# Fitting a nanobody to a PqqD family protein

The site on this PqqD family protein from Leifsonia shinshuensis mixes two kinds of chemistry. Its strands and loops carry valines, alanines and a phenylalanine alongside polar and charged groups, so a binder must cover greasy surface without burying polar atoms unpaired. All structures here, and every gain, loss or tie, come from computation rather than measurement.

Target sequence: MVHRHARAVVSVETAAGRWAVADVTDFRQFVLTGTSGALWRSFDGHAPDGELVDRLLAAYPGHPASARAECRALIDELVTLRLLEPTHRPEQEQADDAGNGAAR

Starting nanobody: EVQLVESGGGLVQAGGSLRLFCAASGFTVSNYLMAWLRQAPGKRREWVALIYDDGAIAYADSVKDRFTISRDNAKNTVSLQMNSLKPEDTAIYFCARFLERRRGLWGQGTQVTVSS

Co-folded model of the target and the binder:
Amino acid sequence: MVHRHARAVVSVETAAGRWAVADVTDFRQFVLTGTSGALWRSFDGHAPDGELVDRLLAAYPGHPASARAECRALIDELVTLRLLEPTHRPEQEQADDAGNGAAR
Amino acid sequence: EVQLVESGGGLVQAGGSLRLFCAASGFTVSNYLMAWLRQAPGKRREWVALIYDDGAIAYADSVKDRFTISRDNAKNTVSLQMNSLKPEDTAIYFCARFLERRRGLWGQGTQVTVSS
Repeated sequence: MVHRHARAVVSVETAAGRWAVADVTDFRQFVLTGTSGALWRSFDGHAPDGELVDRLLAAYPGHPASARAECRALIDELVTLRLLEPTHRPEQEQADDAGNGAAR
Repeated sequence: EVQLVESGGGLVQAGGSLRLFCAASGFTVSNYLMAWLRQAPGKRREWVALIYDDGAIAYADSVKDRFTISRDNAKNTVSLQMNSLKPEDTAIYFCARFLERRRGLWGQGTQVTVSS
């Protein structure tokens, strides 16, 4: 699955790795830090979620075994909150699952 | 009771300036993300400027370098200084308060009309 920041969302990095995120249609706000902040920065509407998670975890070789599932759960939460939206993929790209992001 | 009341709107010639005020009651403005938005006739409501509780500021591209958002914690107000006004700035301007993870609220608005 490929995602981008939702169109209704404005975000500002207020400190390194700390994102202030605002939905300007219903006036919800969020603060994303740590893993959520790093993932938030990485969404560009082009790279699959699994690739983004792989890049993040490569920077932490001592990460716990649960880290991939935690990143996936964070992405799912951002989608549920309507802070991320799916990007339309080119034709024939419907086979990827939305899972741990490793399956393309 | 939480309320936001906008004021300072009016009629101004293109190139002129106006300052809008948003008076808050029932909460402290510096504890929240606050915004100015506007809605022109026949258009969707759009954001104009944001001021975060830590003081970070964002502007929509259409108003950068012409508008300035600020807050006055002693008066519990948020302001929007609007310079170099253009007819396309004509709109009802709303002040909004954001809430963490929950829907925020906005005021009734103040009309700004920029004549050519």

Numbering runs sequentially along each chain, not by an antibody scheme. Every substitution is in the binder, and each design is built from and compared with the reference, the best design so far.

## 1. Glu100→Val

Glu100, in CDR3, only grazes target Gln29. With valine there, the design is about as likely to bind, by the model, and the starting nanobody remains the reference. Val100 rests against Gln29, but that added contact apparently counts for little.

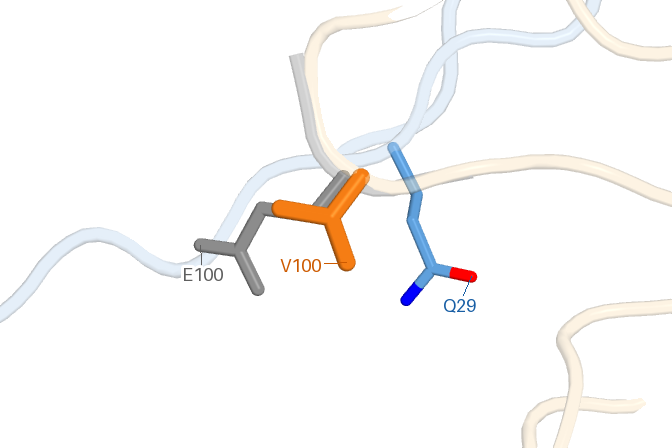
Glu100→Val beside target Gln29, with the old side chain gray, the new one orange and target residues blue. Throughout, dashed lines are the polar contacts of just the one model drawn; some don't hold up in repeat predictions, and the text doesn't count them.

## 2. Arg101→Asn

Arg101 in CDR3 pairs its backbone with that of target Gln29, leans on Phe30 and forms a salt bridge with Glu77. The model finds the asparagine design less likely to bind. Asn101 keeps the backbone bond and the Phe30 contact, but the salt bridge is gone, a plausible cause. Elsewhere, binder Leu33 loses its backbone hydrogen bond to Gln29, while binder Leu37 reaches target Val24.

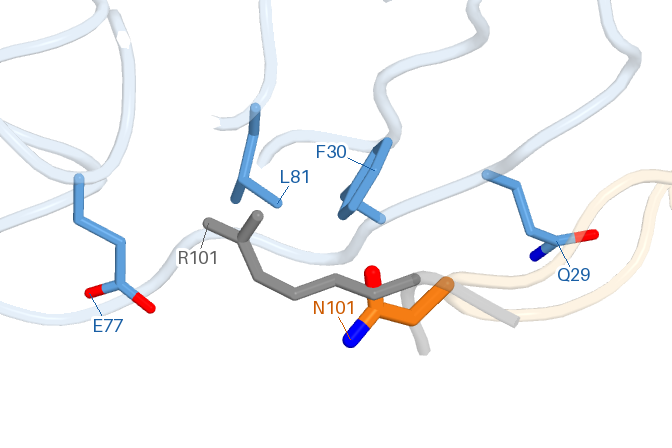
Arg101→Asn with target Gln29, Phe30, Glu77 and Leu81.

## 3. Phe98→Tyr and Gly104→His

Both positions are in CDR3. Phe98 lies against target Ala22, Val24, Phe27, Arg28 and Gln29, while Gly104 hydrogen-bonds backbone to backbone with Asp26 and Phe27. Binding becomes far less likely, by the model, which cannot place this nanobody reliably. A hydroxyl in a greasy spot or a side chain crowding the backbone pairing could be responsible.

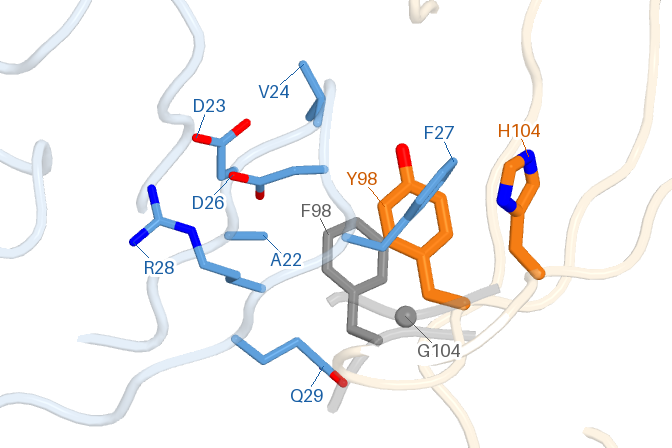
Phe98→Tyr and Gly104→His near target Ala22, Val24, Asp26 and Phe27.

## 4. Tyr52→Val and Phe98→Val

Tyr52 in CDR2 covers target Val12 and Ala20 and hydrogen-bonds to the Ala20 backbone; Phe98 sits centrally, among the target's Ala22, Val24 and Phe27. By the model, the double valine design is much less likely to bind. No dependable pose emerges. Shrinking both rings probably leaves gaps, though their effects cannot be separated.

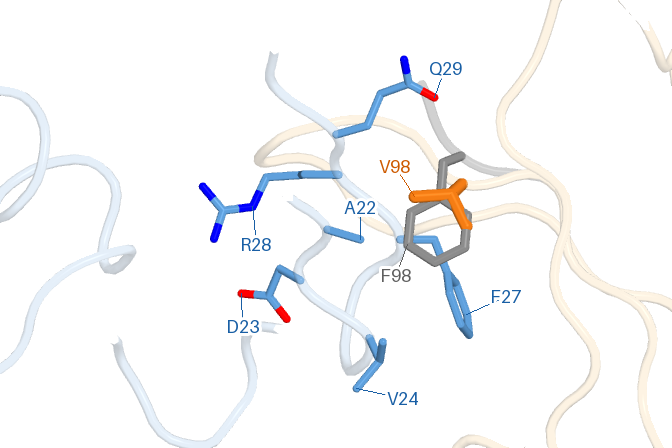
Phe98→Val laid onto the earlier design's pose, near target Ala22, Val24 and Phe27.

## 5. Arg101→Val

This substitution again replaces the arginine that meets target Gln29, Phe30 and Glu77. The modelled chance of binding falls sharply, and the pose becomes uncertain. Like asparagine, valine cannot form the salt bridge; its branching near the backbone may also disturb the local fit.

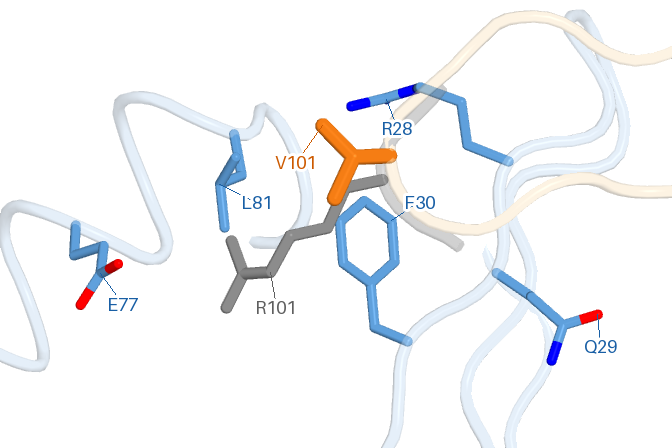
Arg101→Val with target Gln29, Phe30 and Glu77.

## 6. Tyr32→Ile and Leu50→Phe

Tyr32 in CDR1 brushes target Gln29, and Leu50 in CDR2 rests on Val10. The pair leaves the nanobody less likely to bind, by the model. Ile32 has no lasting contact, whereas Phe50 spreads across target Val10, Ala22 and Val24, and binder Asp53 gains a salt bridge to Arg18. However, binder Phe98 loses Val24 and binder Leu33 loses its backbone bond to Gln29. The new ring may be competing for occupied space.

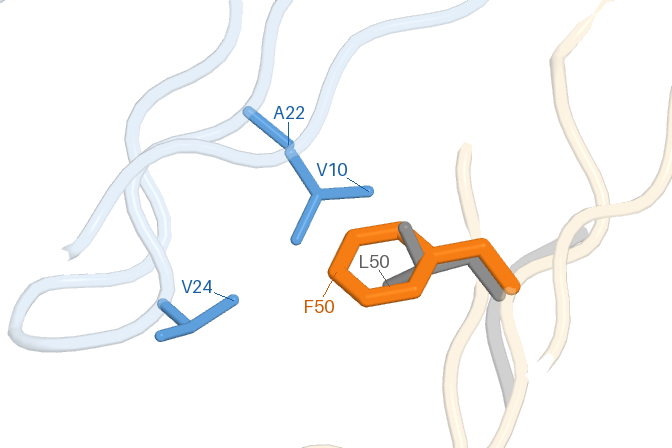
Leu50→Phe against target Val10, Ala22 and Val24.

## 7. Arg97→Ala and Leu99→Arg

In CDR3, Arg97 makes only glancing contact with target Phe27, and Leu99 bonds through its backbone to those of Phe27 and Gln29. The model rates this design less likely to bind. Both new residues keep the old contacts, so the interface offers no explanation.

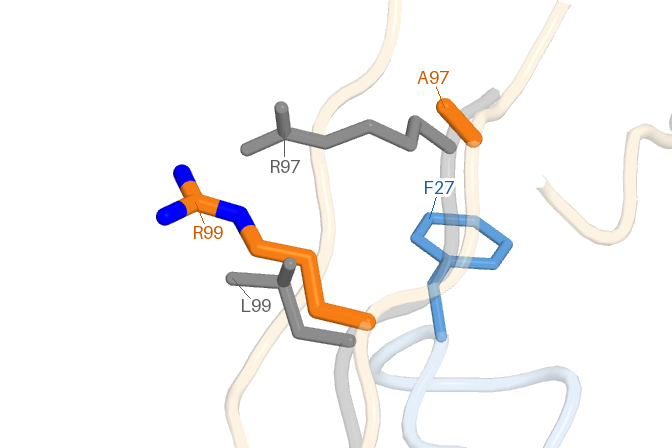
Arg97→Ala and Leu99→Arg near target Phe27.

## 8. Phe98→Met

Here the only change is to the ring lying among target Ala22, Val24 and Phe27 to Gln29. Methionine makes binding far less likely in the model, with no trustworthy placement. A flexible hydrophobic chain seems unable to stand in for the flat ring in this arrangement.

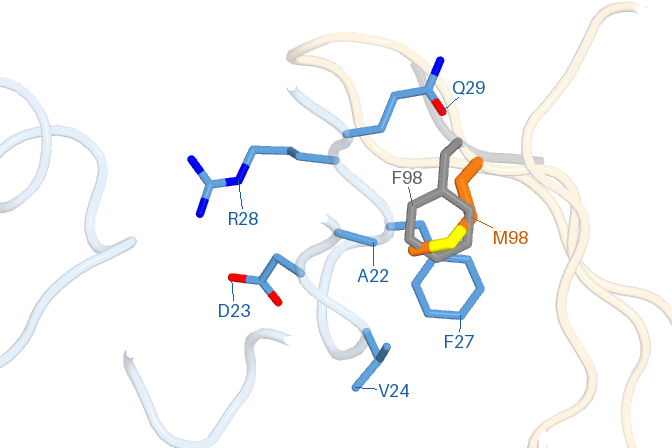
Phe98→Met among target Ala22, Val24, Phe27, Arg28 and Gln29.

## 9. Tyr52→Phe

Tyr52 touches target Val12 and Ala20 and hydrogen-bonds to the latter's backbone. Without its hydroxyl, the nanobody is more likely to bind, by the model, and this design becomes the reference. Phe52 keeps both packing partners and gives up the hydrogen bond. Perhaps that bond never repaid the cost of stripping water from the hydroxyl.

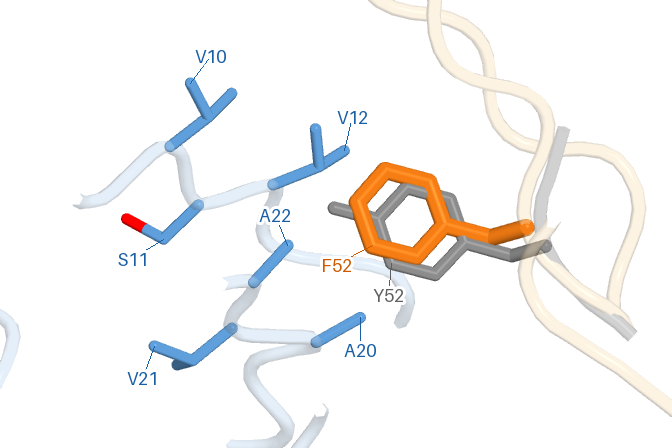
Tyr52→Phe beside target Val12 and Ala20.

## 10. Asp54→Glu and Phe98→Lys

In the current reference, Asp54 of CDR2 touches target Thr14 and forms a salt bridge with Arg18, while Phe98 still spans Ala22, Val24 and Phe27 to Gln29. The model judges the combination more likely to bind, so both substitutions are carried forward.

The pose shifts. Glu54 holds Arg18 but leaves Thr14, and Lys98 lies along Phe27 and Arg28. Binder Leu33 and Ala35 close in on target Phe27, and binder Phe52 trades Val12 for Val21. Binder Arg45 parts from Phe27, and Leu33 loses its backbone bond to Gln29. This repacking may explain why the ring at 98 is now dispensable, but neither substitution can be credited alone.

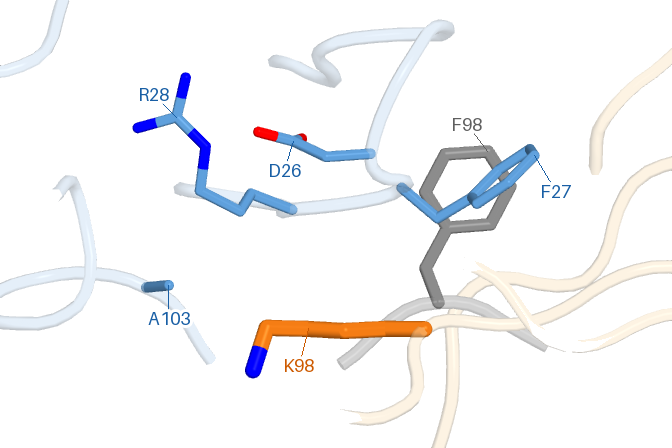
Phe98→Lys with the old binder laid onto the new pose, near target Asp26, Phe27 and Arg28.

## 11. Leu33→Gln and Phe52→Leu

Leu33 in CDR1 now contacts target Ala22, Phe27 and Gln29, and Phe52 covers Ala20, Val21, Ala22 and Gln29. This design is far less likely to bind, by the model, and has no well-defined position. An amide against nonpolar surface, the missing ring, or both could be the cause.

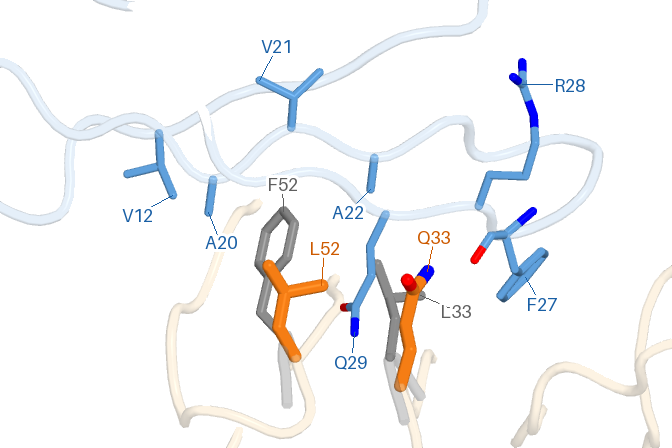
Leu33→Gln and Phe52→Leu near target Ala20, Val21, Ala22, Phe27 and Gln29.

## 12. Phe52→Asn

The ring over target Ala20 to Ala22 and Gln29 is now replaced by itself. Predicted likelihood of binding drops steeply, and the model finds no convincing complex. Small, polar asparagine presumably cannot cover this largely hydrophobic stretch.

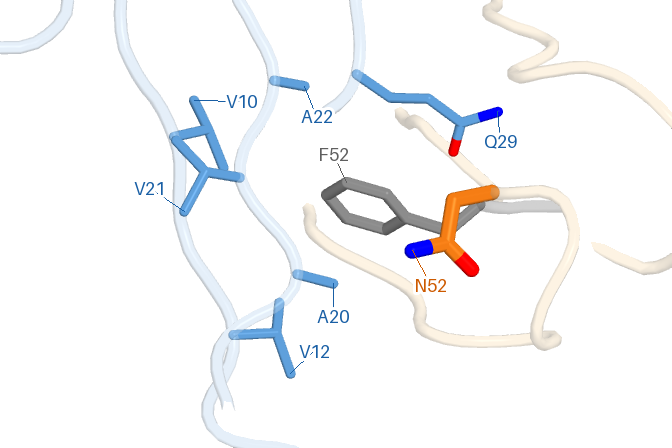
Phe52→Asn laid onto the earlier design's pose, near target Ala20, Val21, Ala22 and Gln29.

## 13. Leu99→Ser

Since the shift in pose, Leu99 in CDR3 has had no persistent contact with the target. Serine makes the nanobody more likely to bind, by the model, and joins the reference.

Ser99 has no steady partner either. Binder Lys98 leaves target Arg28, and binder Arg102 moves away from target Asp26 and the like-charged Arg82. Relief of that repulsion, or removal of an exposed greasy side chain, may help, but any effect looks indirect.

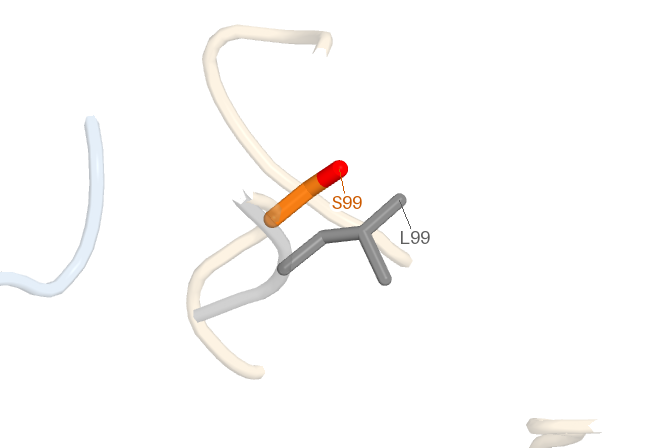
Leu99→Ser, with no target residue close enough to draw.

## 14. Phe52→His and Arg103→Val

Phe52 still covers target Ala20 to Ala22 and Gln29, and Arg103 in CDR3 hydrogen-bonds to Thr25. By the model, binding is much less likely after these substitutions.

His52 touches Ala20 and Gln29 and hydrogen-bonds to Gln29 and the Phe30 backbone, but abandons Val21 and Ala22. Val103 merely skims Thr25 and Asp26, and binder Trp106 comes off target Phe27. The new polar bonds apparently do not offset these losses, for which either substitution may be responsible.

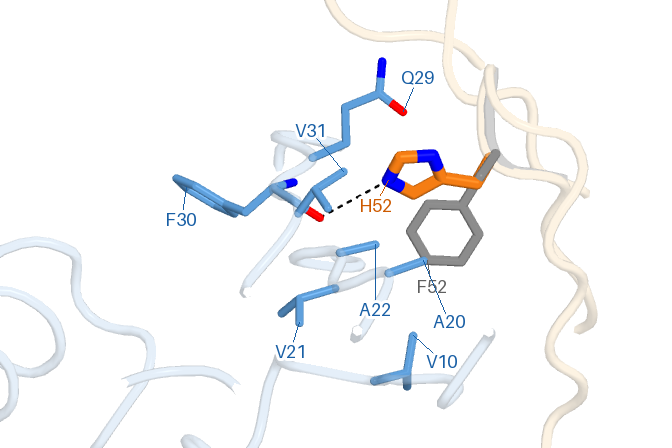
Phe52→His with target Ala20, Val21, Ala22, Gln29 and Phe30.

## 15. Asp53→Ser and Glu54→Asp

Asp53 in CDR2 nestles against target Gln29, with both backbone and side-chain hydrogen bonding, and Glu54 pairs with Arg18. The modelled chance of binding is essentially unchanged, so the reference stands. Ser53 preserves the hydrogen bonding despite looser packing, and Asp54 keeps the salt bridge, which probably explains the tie.

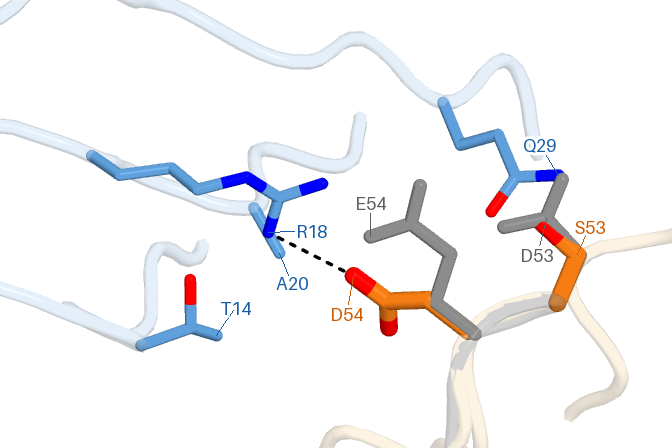
Asp53→Ser and Glu54→Asp with the old binder laid onto the new pose, near target Arg18 and Gln29.

## 16. Asn31→Leu

Asn31 in CDR1 sits at the fringe, scarcely reaching target Gln29. The leucine design is neither more nor less likely to bind, by the model, and is not kept. Leu31 is equally peripheral, so its chemistry seems to matter little.

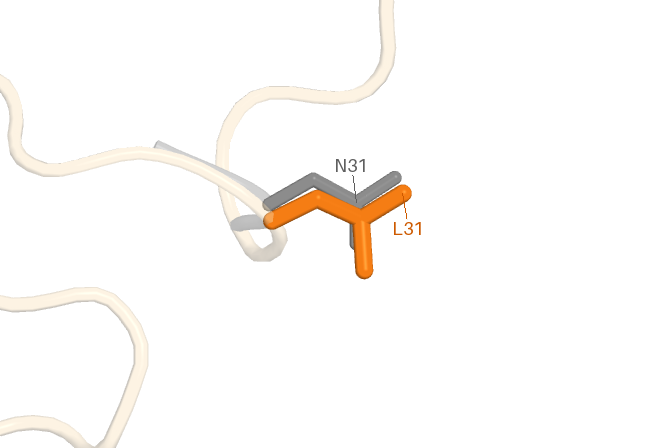
Asn31→Leu, with no target residue close enough to draw.

## The resulting nanobody

The best is design 13, carrying Tyr52→Phe, Asp54→Glu, Phe98→Lys and Leu99→Ser. By the model, it is far more likely to bind than the starting nanobody, and its interface is predicted with confidence.

Final sequence: EVQLVESGGGLVQAGGSLRLFCAASGFTVSNYLMAWLRQAPGKRREWVALIFDEGAIAYADSVKDRFTISRDNAKNTVSLQMNSLKPEDTAIYFCARKSERRRGLWGQGTQVTVSS

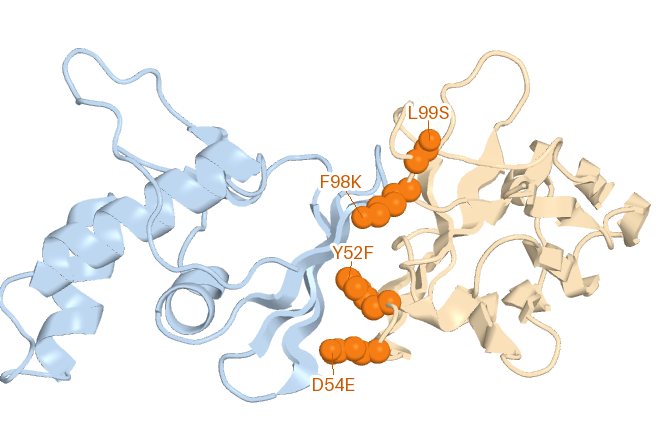
The whole final complex, with the target pale blue, the binder pale orange and side chains that differ from the start as orange spheres.

## What this target wants

The predictions favor a nonpolar surround for target Phe27, supplied by binder Leu33, Ala35, Leu37, Ala96, Trp106 and, presumably, the hydrocarbon stem of Lys98. Binder Trp47 covers target Val10 and Val24, with Leu50 also on Val10 and Ala56 on Val12. Position 52 does best with phenylalanine over target Ala20 to Ala22; every design with a smaller or more polar residue there fares worse.

Around this core, the model favors an acid at binder position 54 for target Arg18, a hydrogen-bonding residue at 53 for Gln29, and Arg103 reaching Thr25. Serine is preferred to leucine at 99 in the final pose, while added hydrophobicity at 31 or 100 brings no predicted gain.

The predictions discourage trading hydrophobic coverage for extra hydrogen bonds, and removing binder Arg101 or Phe98 in the starting pose. Those preferences depend on context: Lys98 is favored only as tested, alongside Phe52 and Glu54 in a shifted pose.